The target is a DUF4365 domain-containing protein.

Target sequence: MMKQDMKHFIAQRAENLAVVYLSRSHNLAIEHMRADYGLDLLVTILRDNLPTGRVFGVQVQAQEGLLQDTPVEIAFHLSPQERSYLKELPFPVCALLFTMDNDMGYGKWLRYPTANQTNPYSLAQSSWRCLDELPIEQMLKEVNAWYDQKSLPAVQLENS

Starting binder sequence: SRREAFRAAIEELASLFPVFRDEAREYSDFLDENEDDDELIDEYIRLLEISIKRVKRLLKSRQ

Structure prediction before any mutation:
């Protein structure tokens, strides 16, 4: 009972902290996913307070202790089912990891979006970054650049 | 009292950012269901206080 309640509390808190972090930009609309298949949030990019049709997904995890000698890569875990689901998504996905015992958060892209990537299927192109050092507007710039590249007619027709 | 400290922390968090309002309601139910478990309530208060500090820092840095 207490351990199950604490896990629920911690997971919910981490998702809400992710919303706070993302809301530092007023150019986002954030939706909480009801089904837990591997995305916790779906974020729509806004322009002039209107939706653009551009989205990215967010998976949020919580670490119950401090990340002392444990690399973030080991603390953050995706099940085989989650990895399979995320690989099928047609939009960028980022991971956010919050440590509950201190004032730290971490983020990285799991899927896409970097426009200068030569391998669009790599899930390990970016390193984990402390969220204090990752401005949300940089994430938006990267997602928008990815969508701009997809809008080019020749590129879209060649990947069937 | 511990109950008063818990309520104050929940209300402060909910006042800082709207996403915590639904969570605040869930915490009130949790407090009513677990009022005799002082150690668990103290741990939740500790986590609430860390989150409050984090949210205040994030909001201050929006300039």
């Amino acid at each position: 009972m207490m351990k199950q309640d604490m896990k629920h509390f911690i997971a919910q808190r981490a998702e809400n902290l992710a919303v706070v972090y993302l809301s530092r930009s007023h150019n986002l609309a954030i939706e909480h996913m009801r089904a837990d298949y591997g995305l916790d949030l779906l974020v729509t990019i806004l322009r002039d307070n209107l939706p653009t049709g551009r989205v990215f997904g967010v998976q949020v995890q919580a670490q119950e202790g401090l990340l002392q000698d444990t690399p973030v890569e080991i603390a953050f875990h995706l099940s085989p089912q989650e990895r399979s689901y995320l690989k099928e998504l047609p939009f960028p996905v980022c991971a956010l990891l919050f440590t509950m015992d201190n004032d730290m958060g971490y983020g990285k892209w799991l899927r896409y979006p970097t426009a200068n990537q030569t391998n669009p299927y790599s899930l390990a192109q970016s390193s984990w970054r402390c969220l204090d050092e990752l401005p949300i507007e940089q994430m938006l710039k990267e997602v928008n650049a990815w969508y701009d590249q997809k809008s080019l007619p020749a590129v879209q027709l060649e990947n069937s | 009292s511990r109950r008063e400290a818990f309520r104050a922390a929940i209300e402060e968090l909910a006042s800082l950012f709207p996403v915590f309002r639904d969570e605040a309601r869930e915490y009130s139910d949790f407090l009513d269901e677990n009022e005799d478990d002082d150690e668990l309530i103290d741990e939740y208060i500790r986590l609430l206080e860390i989150s409050i500090k984090r949210v205040k820092r994030l909001l201050k840095s929006r300039q």

Every structure and outcome we will see is a computed prediction, and none has been measured.

## Round 1: positions 23 and 51

We begin with two changes to the binder, E to Q at position 23 and S to Y at position 51. The pair is predicted to fall far short of the starting design, our incumbent.

Binder E23, on helix 2, forms a salt bridge with target R13, and binder S51, on helix 3, hydrogen bonds to the same arginine. In the variant the binder shifts, putting Q23 by target P90 and K150, and Y51 by target T44, P51 and G53. Removing a charge and adding bulk around target R13 may spoil the original fit.

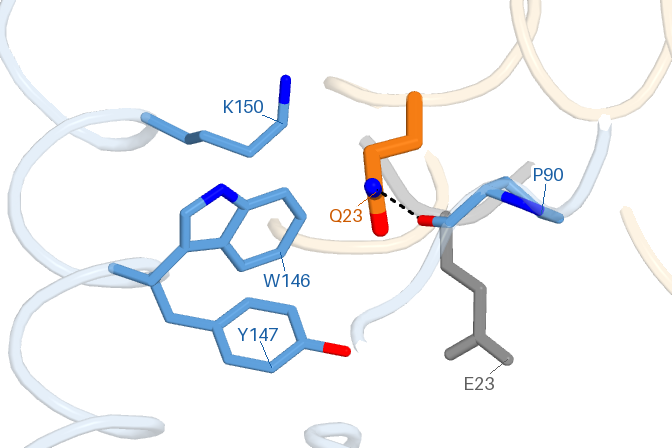
E to Q at position 23, with the old binder laid onto the new pose, the old side chain in gray, the new in orange, and target P90, W146, Y147 and K150 in blue. Dashes in these pictures mark polar contacts in a single prediction; the discussion ignores those that don't recur across predictions.

## Round 2: positions 23 and 55

The variant with E to S at position 23 and V to M at position 55 loses a great deal of predicted affinity. It has no reliable placement, so we reason from the old contacts. Serine cannot replace the salt bridge to target R13, and methionine may crowd target V20, which the valine touches. Either could be responsible.

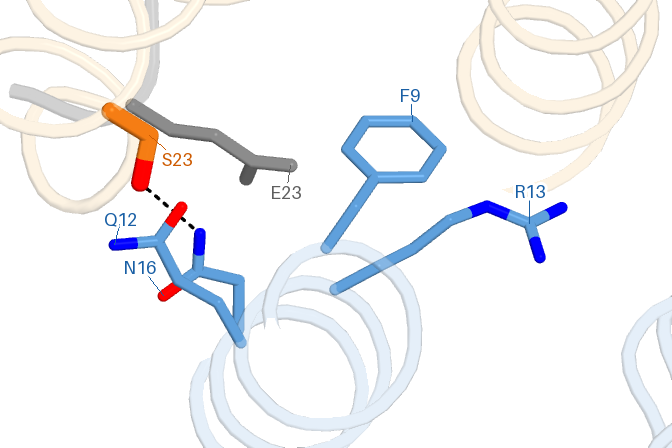
E to S at position 23, with target F9, Q12, R13 and N16.

## Round 3: positions 19 and 57

Carrying V to M at position 19 and R to N at position 57, the binder is expected to attach far less firmly. Binder V19 rests against target N16 and V19, while binder R57 forms salt bridges with target D103 and D132. The new pose is uncertain, but a short, neutral asparagine seems a poor partner for that acidic patch.

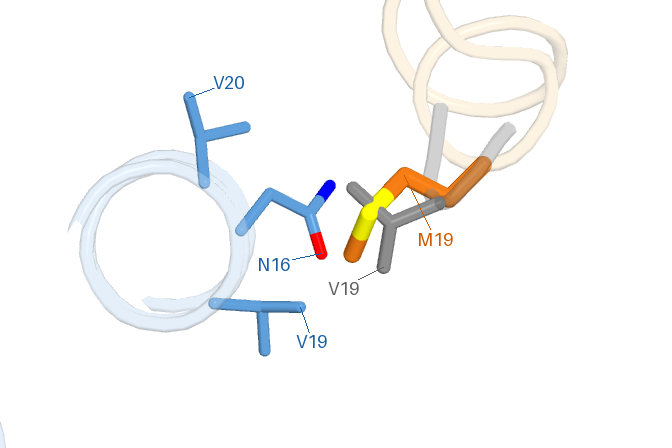
V to M at position 19, with target N16, V19 and V20.

## Round 4: positions 23 and 37

With E to V at position 23 and D to E at position 37, modelled binding comes out far weaker than the incumbent's. No dependable pose emerges. Binder D37 lies in a loop without a steady target partner, and its replacement keeps the charge. Suspicion therefore falls on the valine, which can neither pair with target R13 nor supply the side-chain hydrogen bond to target N16.

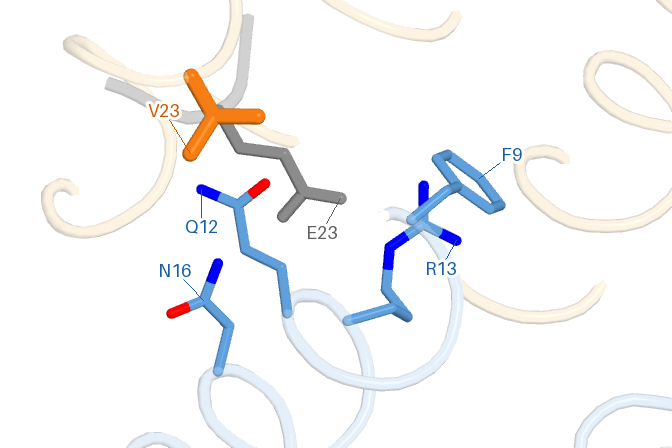
E to V at position 23, with the variant laid onto the earlier pose beside target F9, Q12, R13 and N16.

## Round 5: positions 13 and 37

The predicted effect of L to D at position 13 and D to Y at position 37 is much weaker binding. Binder L13, on helix 1, only grazes target R13, and binder D37 holds on to nothing in the target. The variant cannot be placed reliably, and the contacts do not explain why. One possibility is that aspartate in place of a hydrophobic leucine unsettles the binder's own fold.

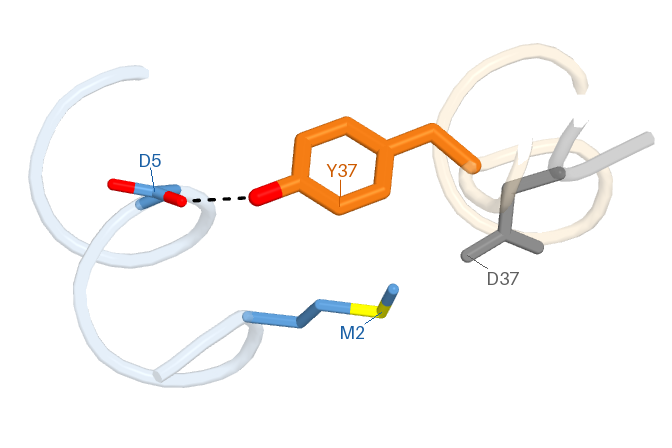
D to Y at position 37, with target M2 and D5.

## Round 6: positions 51 and 54

Now take S to L at position 51 and R to F at position 54. In the prediction, this pair trails the incumbent by a wide margin.

Binder R54 forms a salt bridge with target D103 and hydrogen bonds to the target backbone at T99, N102 and M104. Phenylalanine finds hydrophobic company in target L17, F98 and M100, but can make none of those bonds. Leucine likewise touches target R13 without the serine's hydrogen bond, and the pose shifts. Added nonpolar contact apparently cannot pay for the lost polar network.

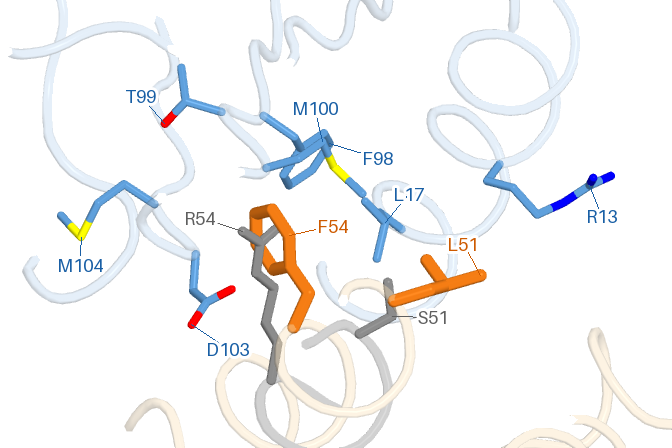
R to F at position 54 and S to L at position 51, with target R13, L17, F98, M100, D103 and M104.

## Round 7: positions 40 and 51

The variant with L to F at position 40 and S to D at position 51 drops sharply in predicted affinity. Binder L40 only brushes target M6. You might expect aspartate at 51 to welcome target R13, yet no trustworthy pose appears. Perhaps that space suits a small, neutral hydroxyl better than a carboxylate, though we cannot rule out the phenylalanine.

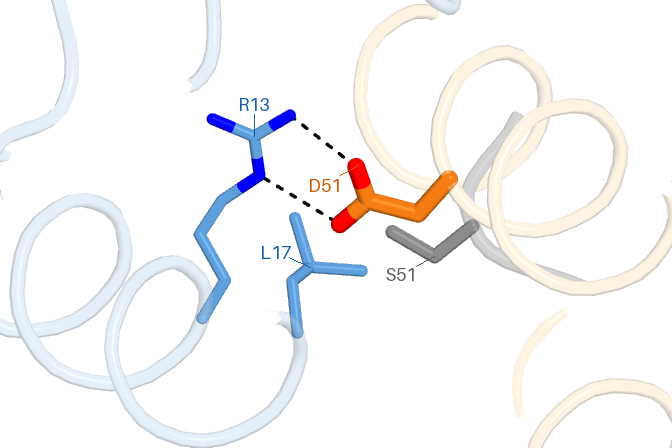
S to D at position 51, with target R13 and L17.

## Round 8: positions 17 and 44

Carrying F to I at position 17 and Y to F at position 44, the binder is expected to hold on much less firmly. Binder F17, in a loop, covers target V20 and S23, and binder Y44, on helix 3, lies against target M6 and F9. One loses its ring and the other its hydroxyl. With the new placement unresolved, we cannot tell which matters more.

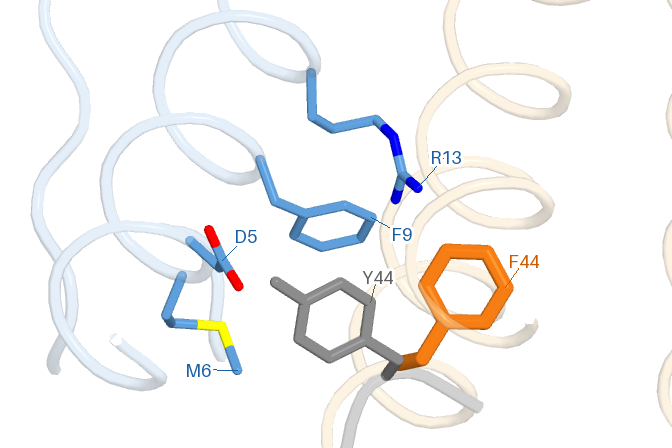
Y to F at position 44, with the variant laid onto the earlier pose beside target D5, M6, F9 and R13.

## Round 9: positions 20 and 50

With F to V at position 20 and I to G at position 50, computed binding comes out far weaker. Binder F20 leans on target N16 and V20, and binder I50 on the target loop at D101 and N102. The variant has no convincing pose. Both changes shrink a contacting side chain, and glycine may also loosen helix 3.

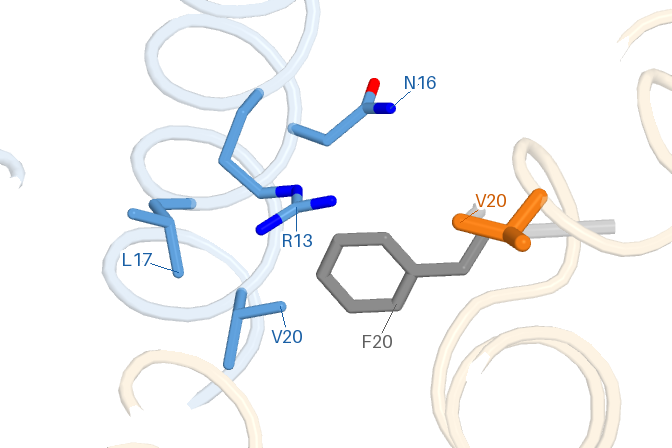
F to V at position 20, with the variant laid onto the earlier pose beside target R13, N16, L17 and V20.

## Round 10: positions 11 and 33

The predicted effect of E to A at position 11 and E to R at position 33 is stronger binding, and both changes go forward in a new incumbent.

Neither glutamate has a lasting target contact, nor does the new alanine. Binder R33, on helix 2, just reaches target D5. A positive charge near that aspartate could help, as could alanine's preference for helices, but so faint a contact does not settle the cause.

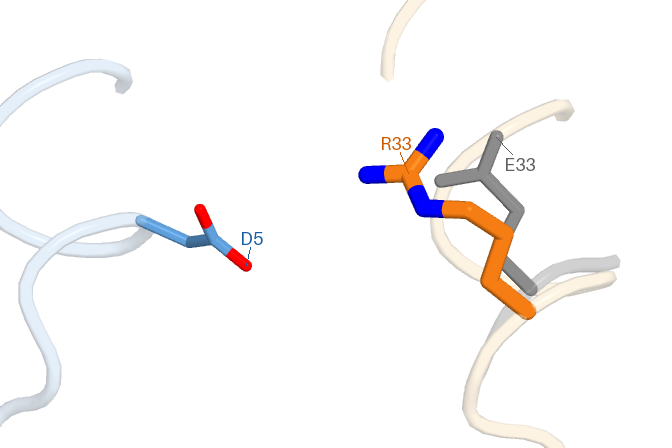
E to R at position 33, with target D5.

## Round 11: positions 48 and 58

Next come L to I at position 48 and L to F at position 58. Together they are predicted to do far worse than the new incumbent.

Binder L58 touches target V20 and R24, whereas phenylalanine reaches target V20, Y21, F98 and L131. Binder residue 48 only skims target R13 before and after. These contacts leave the loss unexplained, although a beta-branched isoleucine might sit badly in helix 3.

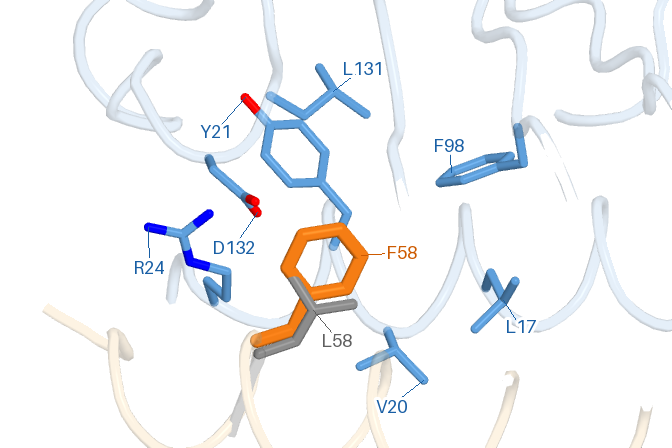
L to F at position 58, with target V20, Y21, R24, F98 and L131.

## Round 12: positions 17 and 58

The variant with F to H at position 17 and L to F at position 58 loses predicted affinity. Binder F58 finds the same hydrophobic patch as before. Histidine at 17 keeps target V20 but gives up target S23, and contacts with target M6 and I10 thin out elsewhere. A smaller, more polar ring may cover this surface less well.

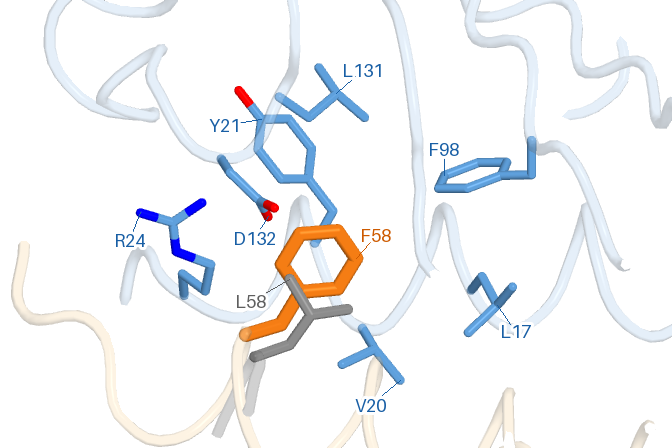
L to F at position 58, among target L17, V20, Y21, R24, F98 and L131.

## Round 13: positions 47 and 58

Carrying L to Y at position 47 and L to F at position 58, the binder is expected to attach less firmly. Binder F58 again meets target Y21 and F98. Binder L47 nestles among target M6, I10 and M100. Tyrosine keeps those neighbours, adds target D101 and E64, and hydrogen bonds to the latter's backbone. Despite the extra contacts, it may be too large or too polar for this spot.

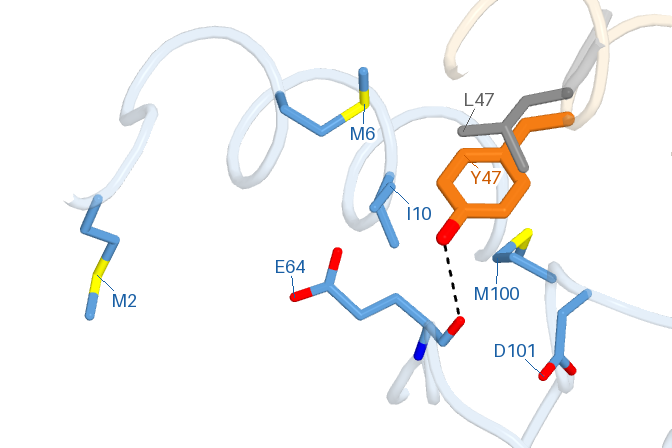
L to Y at position 47, with target M6, I10, E64, M100 and D101.

## Round 14: positions 23 and 44

With E to F at position 23 and Y to F at position 44, modelled binding comes out far weaker. The salt bridge to target R13 disappears, as does the hydrogen bond that the incumbent's Y44 makes to the backbone of target M6. The binder takes a different pose, with its F23 against target W146, Y147 and K150, and its F44 against target L89. Those polar bonds plausibly help specify where it sits.

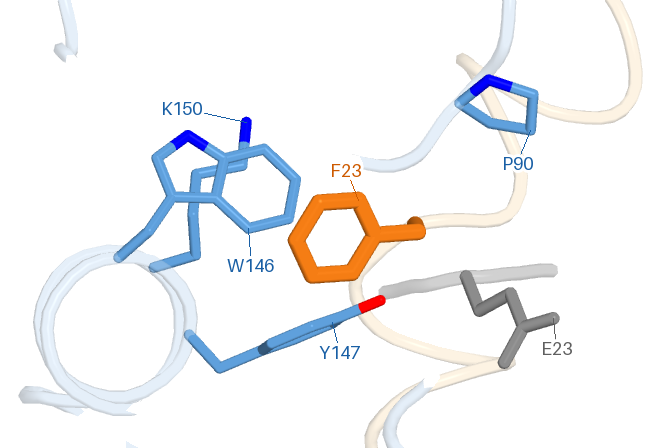
E to F at position 23, with the old binder laid onto the new pose beside target P90, W146, Y147 and K150.

## Round 15: positions 17 and 26

The expected effect of F to L at position 17 and E to T at position 26 is much weaker binding. Binder E26 hydrogen bonds to target H8 and Q12, which threonine is probably too short to bridge. Leucine meanwhile removes the ring over target V20 and S23. The resulting pose is too uncertain to separate these explanations.

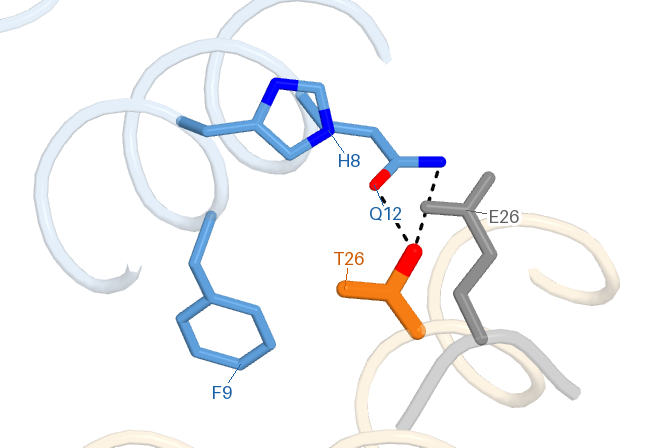
E to T at position 26, with target H8, F9 and Q12.

## Round 16: positions 41 and 58

Here we have I to F at position 41 and L to F at position 58. This pair is predicted to outperform the incumbent, and both changes are kept.

Binder F58 retains the leucine's contacts with target V20 and R24 and adds target Y21 and F98, natural partners for an aromatic ring. Binder residue 41 has no steady target contact in either form, so any effect is presumably through the fold. Remember that F58 also appears in three losing variants, so the credit belongs to the pair.

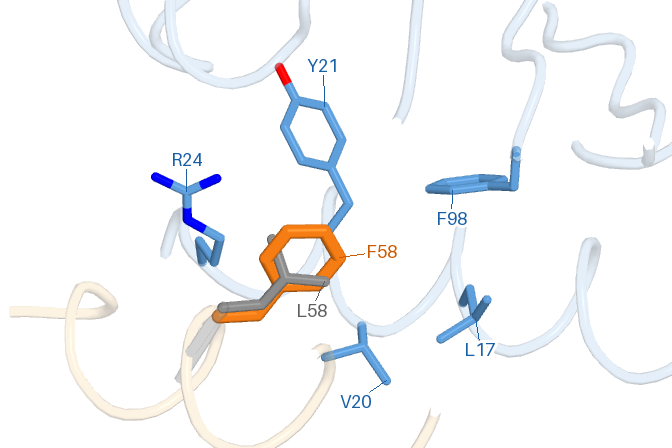
L to F at position 58, with target L17, V20, Y21, R24 and F98.

## Round 17: positions 26 and 58

The variant with E to F at position 26 and F to L at position 58 suffers a large loss of predicted affinity. Phenylalanine at 26 touches target H8 but forfeits the hydrogen bonds to H8 and Q12, while leucine at 58 keeps only target V20. Binder Y27 also loses its hydrogen bond to target R13. The damage may well be shared between these sites.

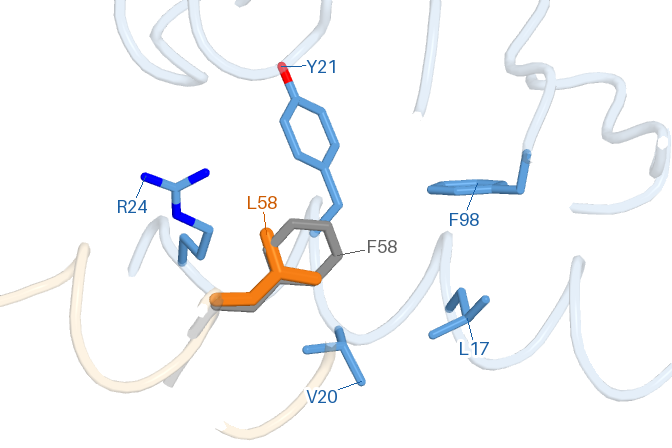
F to L at position 58, with target L17, V20, Y21, R24 and F98.

## Round 18: positions 19 and 54

Carrying V to I at position 19 and R to L at position 54, the binder is expected to attach far less firmly. Isoleucine preserves the contacts with target N16 and V19. Leucine still touches target L17, D103 and M104, but the arginine's hydrogen bonds to the target backbone vanish. That is the likelier cause, and it agrees with the phenylalanine at this position in round 6.

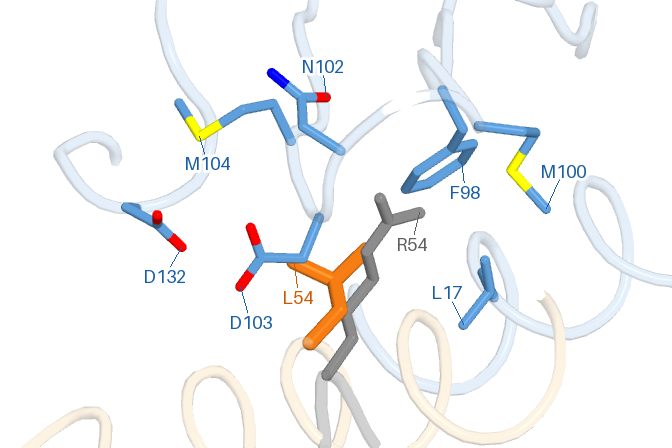
R to L at position 54, with target L17, F98, N102, D103 and M104.

## Round 19: positions 33 and 58

With R to E at position 33 and F to I at position 58, predicted binding comes out about equal to the incumbent's, and the incumbent stays.

Binder R33 by now forms a salt bridge with target D5, which glutamate loses. Isoleucine keeps target V20 and R24 while letting go of Y21 and F98, and binder L59 comes into contact with target V20, perhaps compensating. Neither the salt bridge nor the ring seems indispensable.

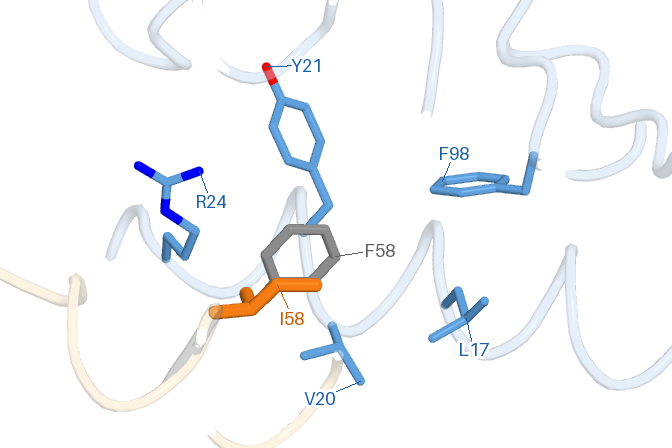
F to I at position 58, with target L17, V20, Y21, R24 and F98.

## What this target wants

The best design overall is the one from round 16, predicted to bind far better than the start. It carries E to A at position 11, E to R at position 33, I to F at position 41 and L to F at position 58.

Final binder sequence: SRREAFRAAIAELASLFPVFRDEAREYSDFLDRNEDDDELFDEYIRLLEISIKRVKRFLKSRQ

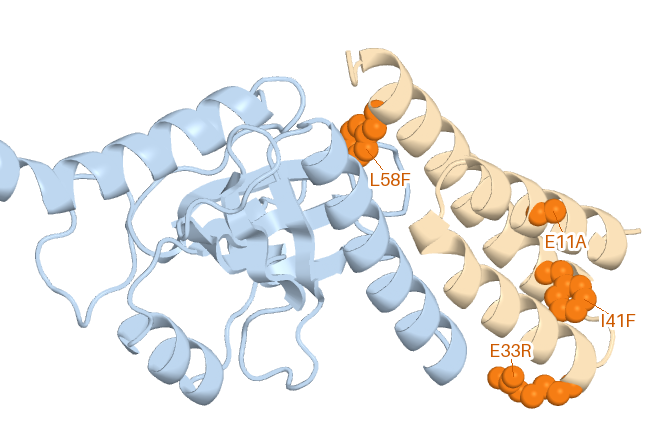
The whole final complex, with the target in pale blue, the binder in pale orange, and the side chains that differ from the start as orange spheres.

Because the changes all come in pairs, our lessons about single positions are inferences. The predictions favor a polar network around target R13, built from the binder's glutamate at 23, tyrosine at 27 and small serine at 51. They also favor glutamate at 26 for target H8 and Q12, arginine at 54 for the target backbone at T99, N102 and M104, and arginine at 57 for target D103 and D132.

Around those bonds, they favor hydrophobic cover. Binder F17, V19 and F20 lie along the target helix from N16 to S23, binder Y44 and L47 cover target M6, F9, I10 and M100, and binder I50 rests on the target loop around N102. Binder position 58 suits a hydrophobic side chain facing target V20 and R24, with phenylalanine in the best design and isoleucine in a comparable one. Arginine at 33 appears optional.

What they disfavor is removing the charge at binder position 23, putting bulk or charge at 51, and replacing the rings at 17 and 20 with smaller side chains. Above all, they warn against trading a well-placed hydrogen-bonding side chain for a hydrophobic one, even when the replacement still touches the target.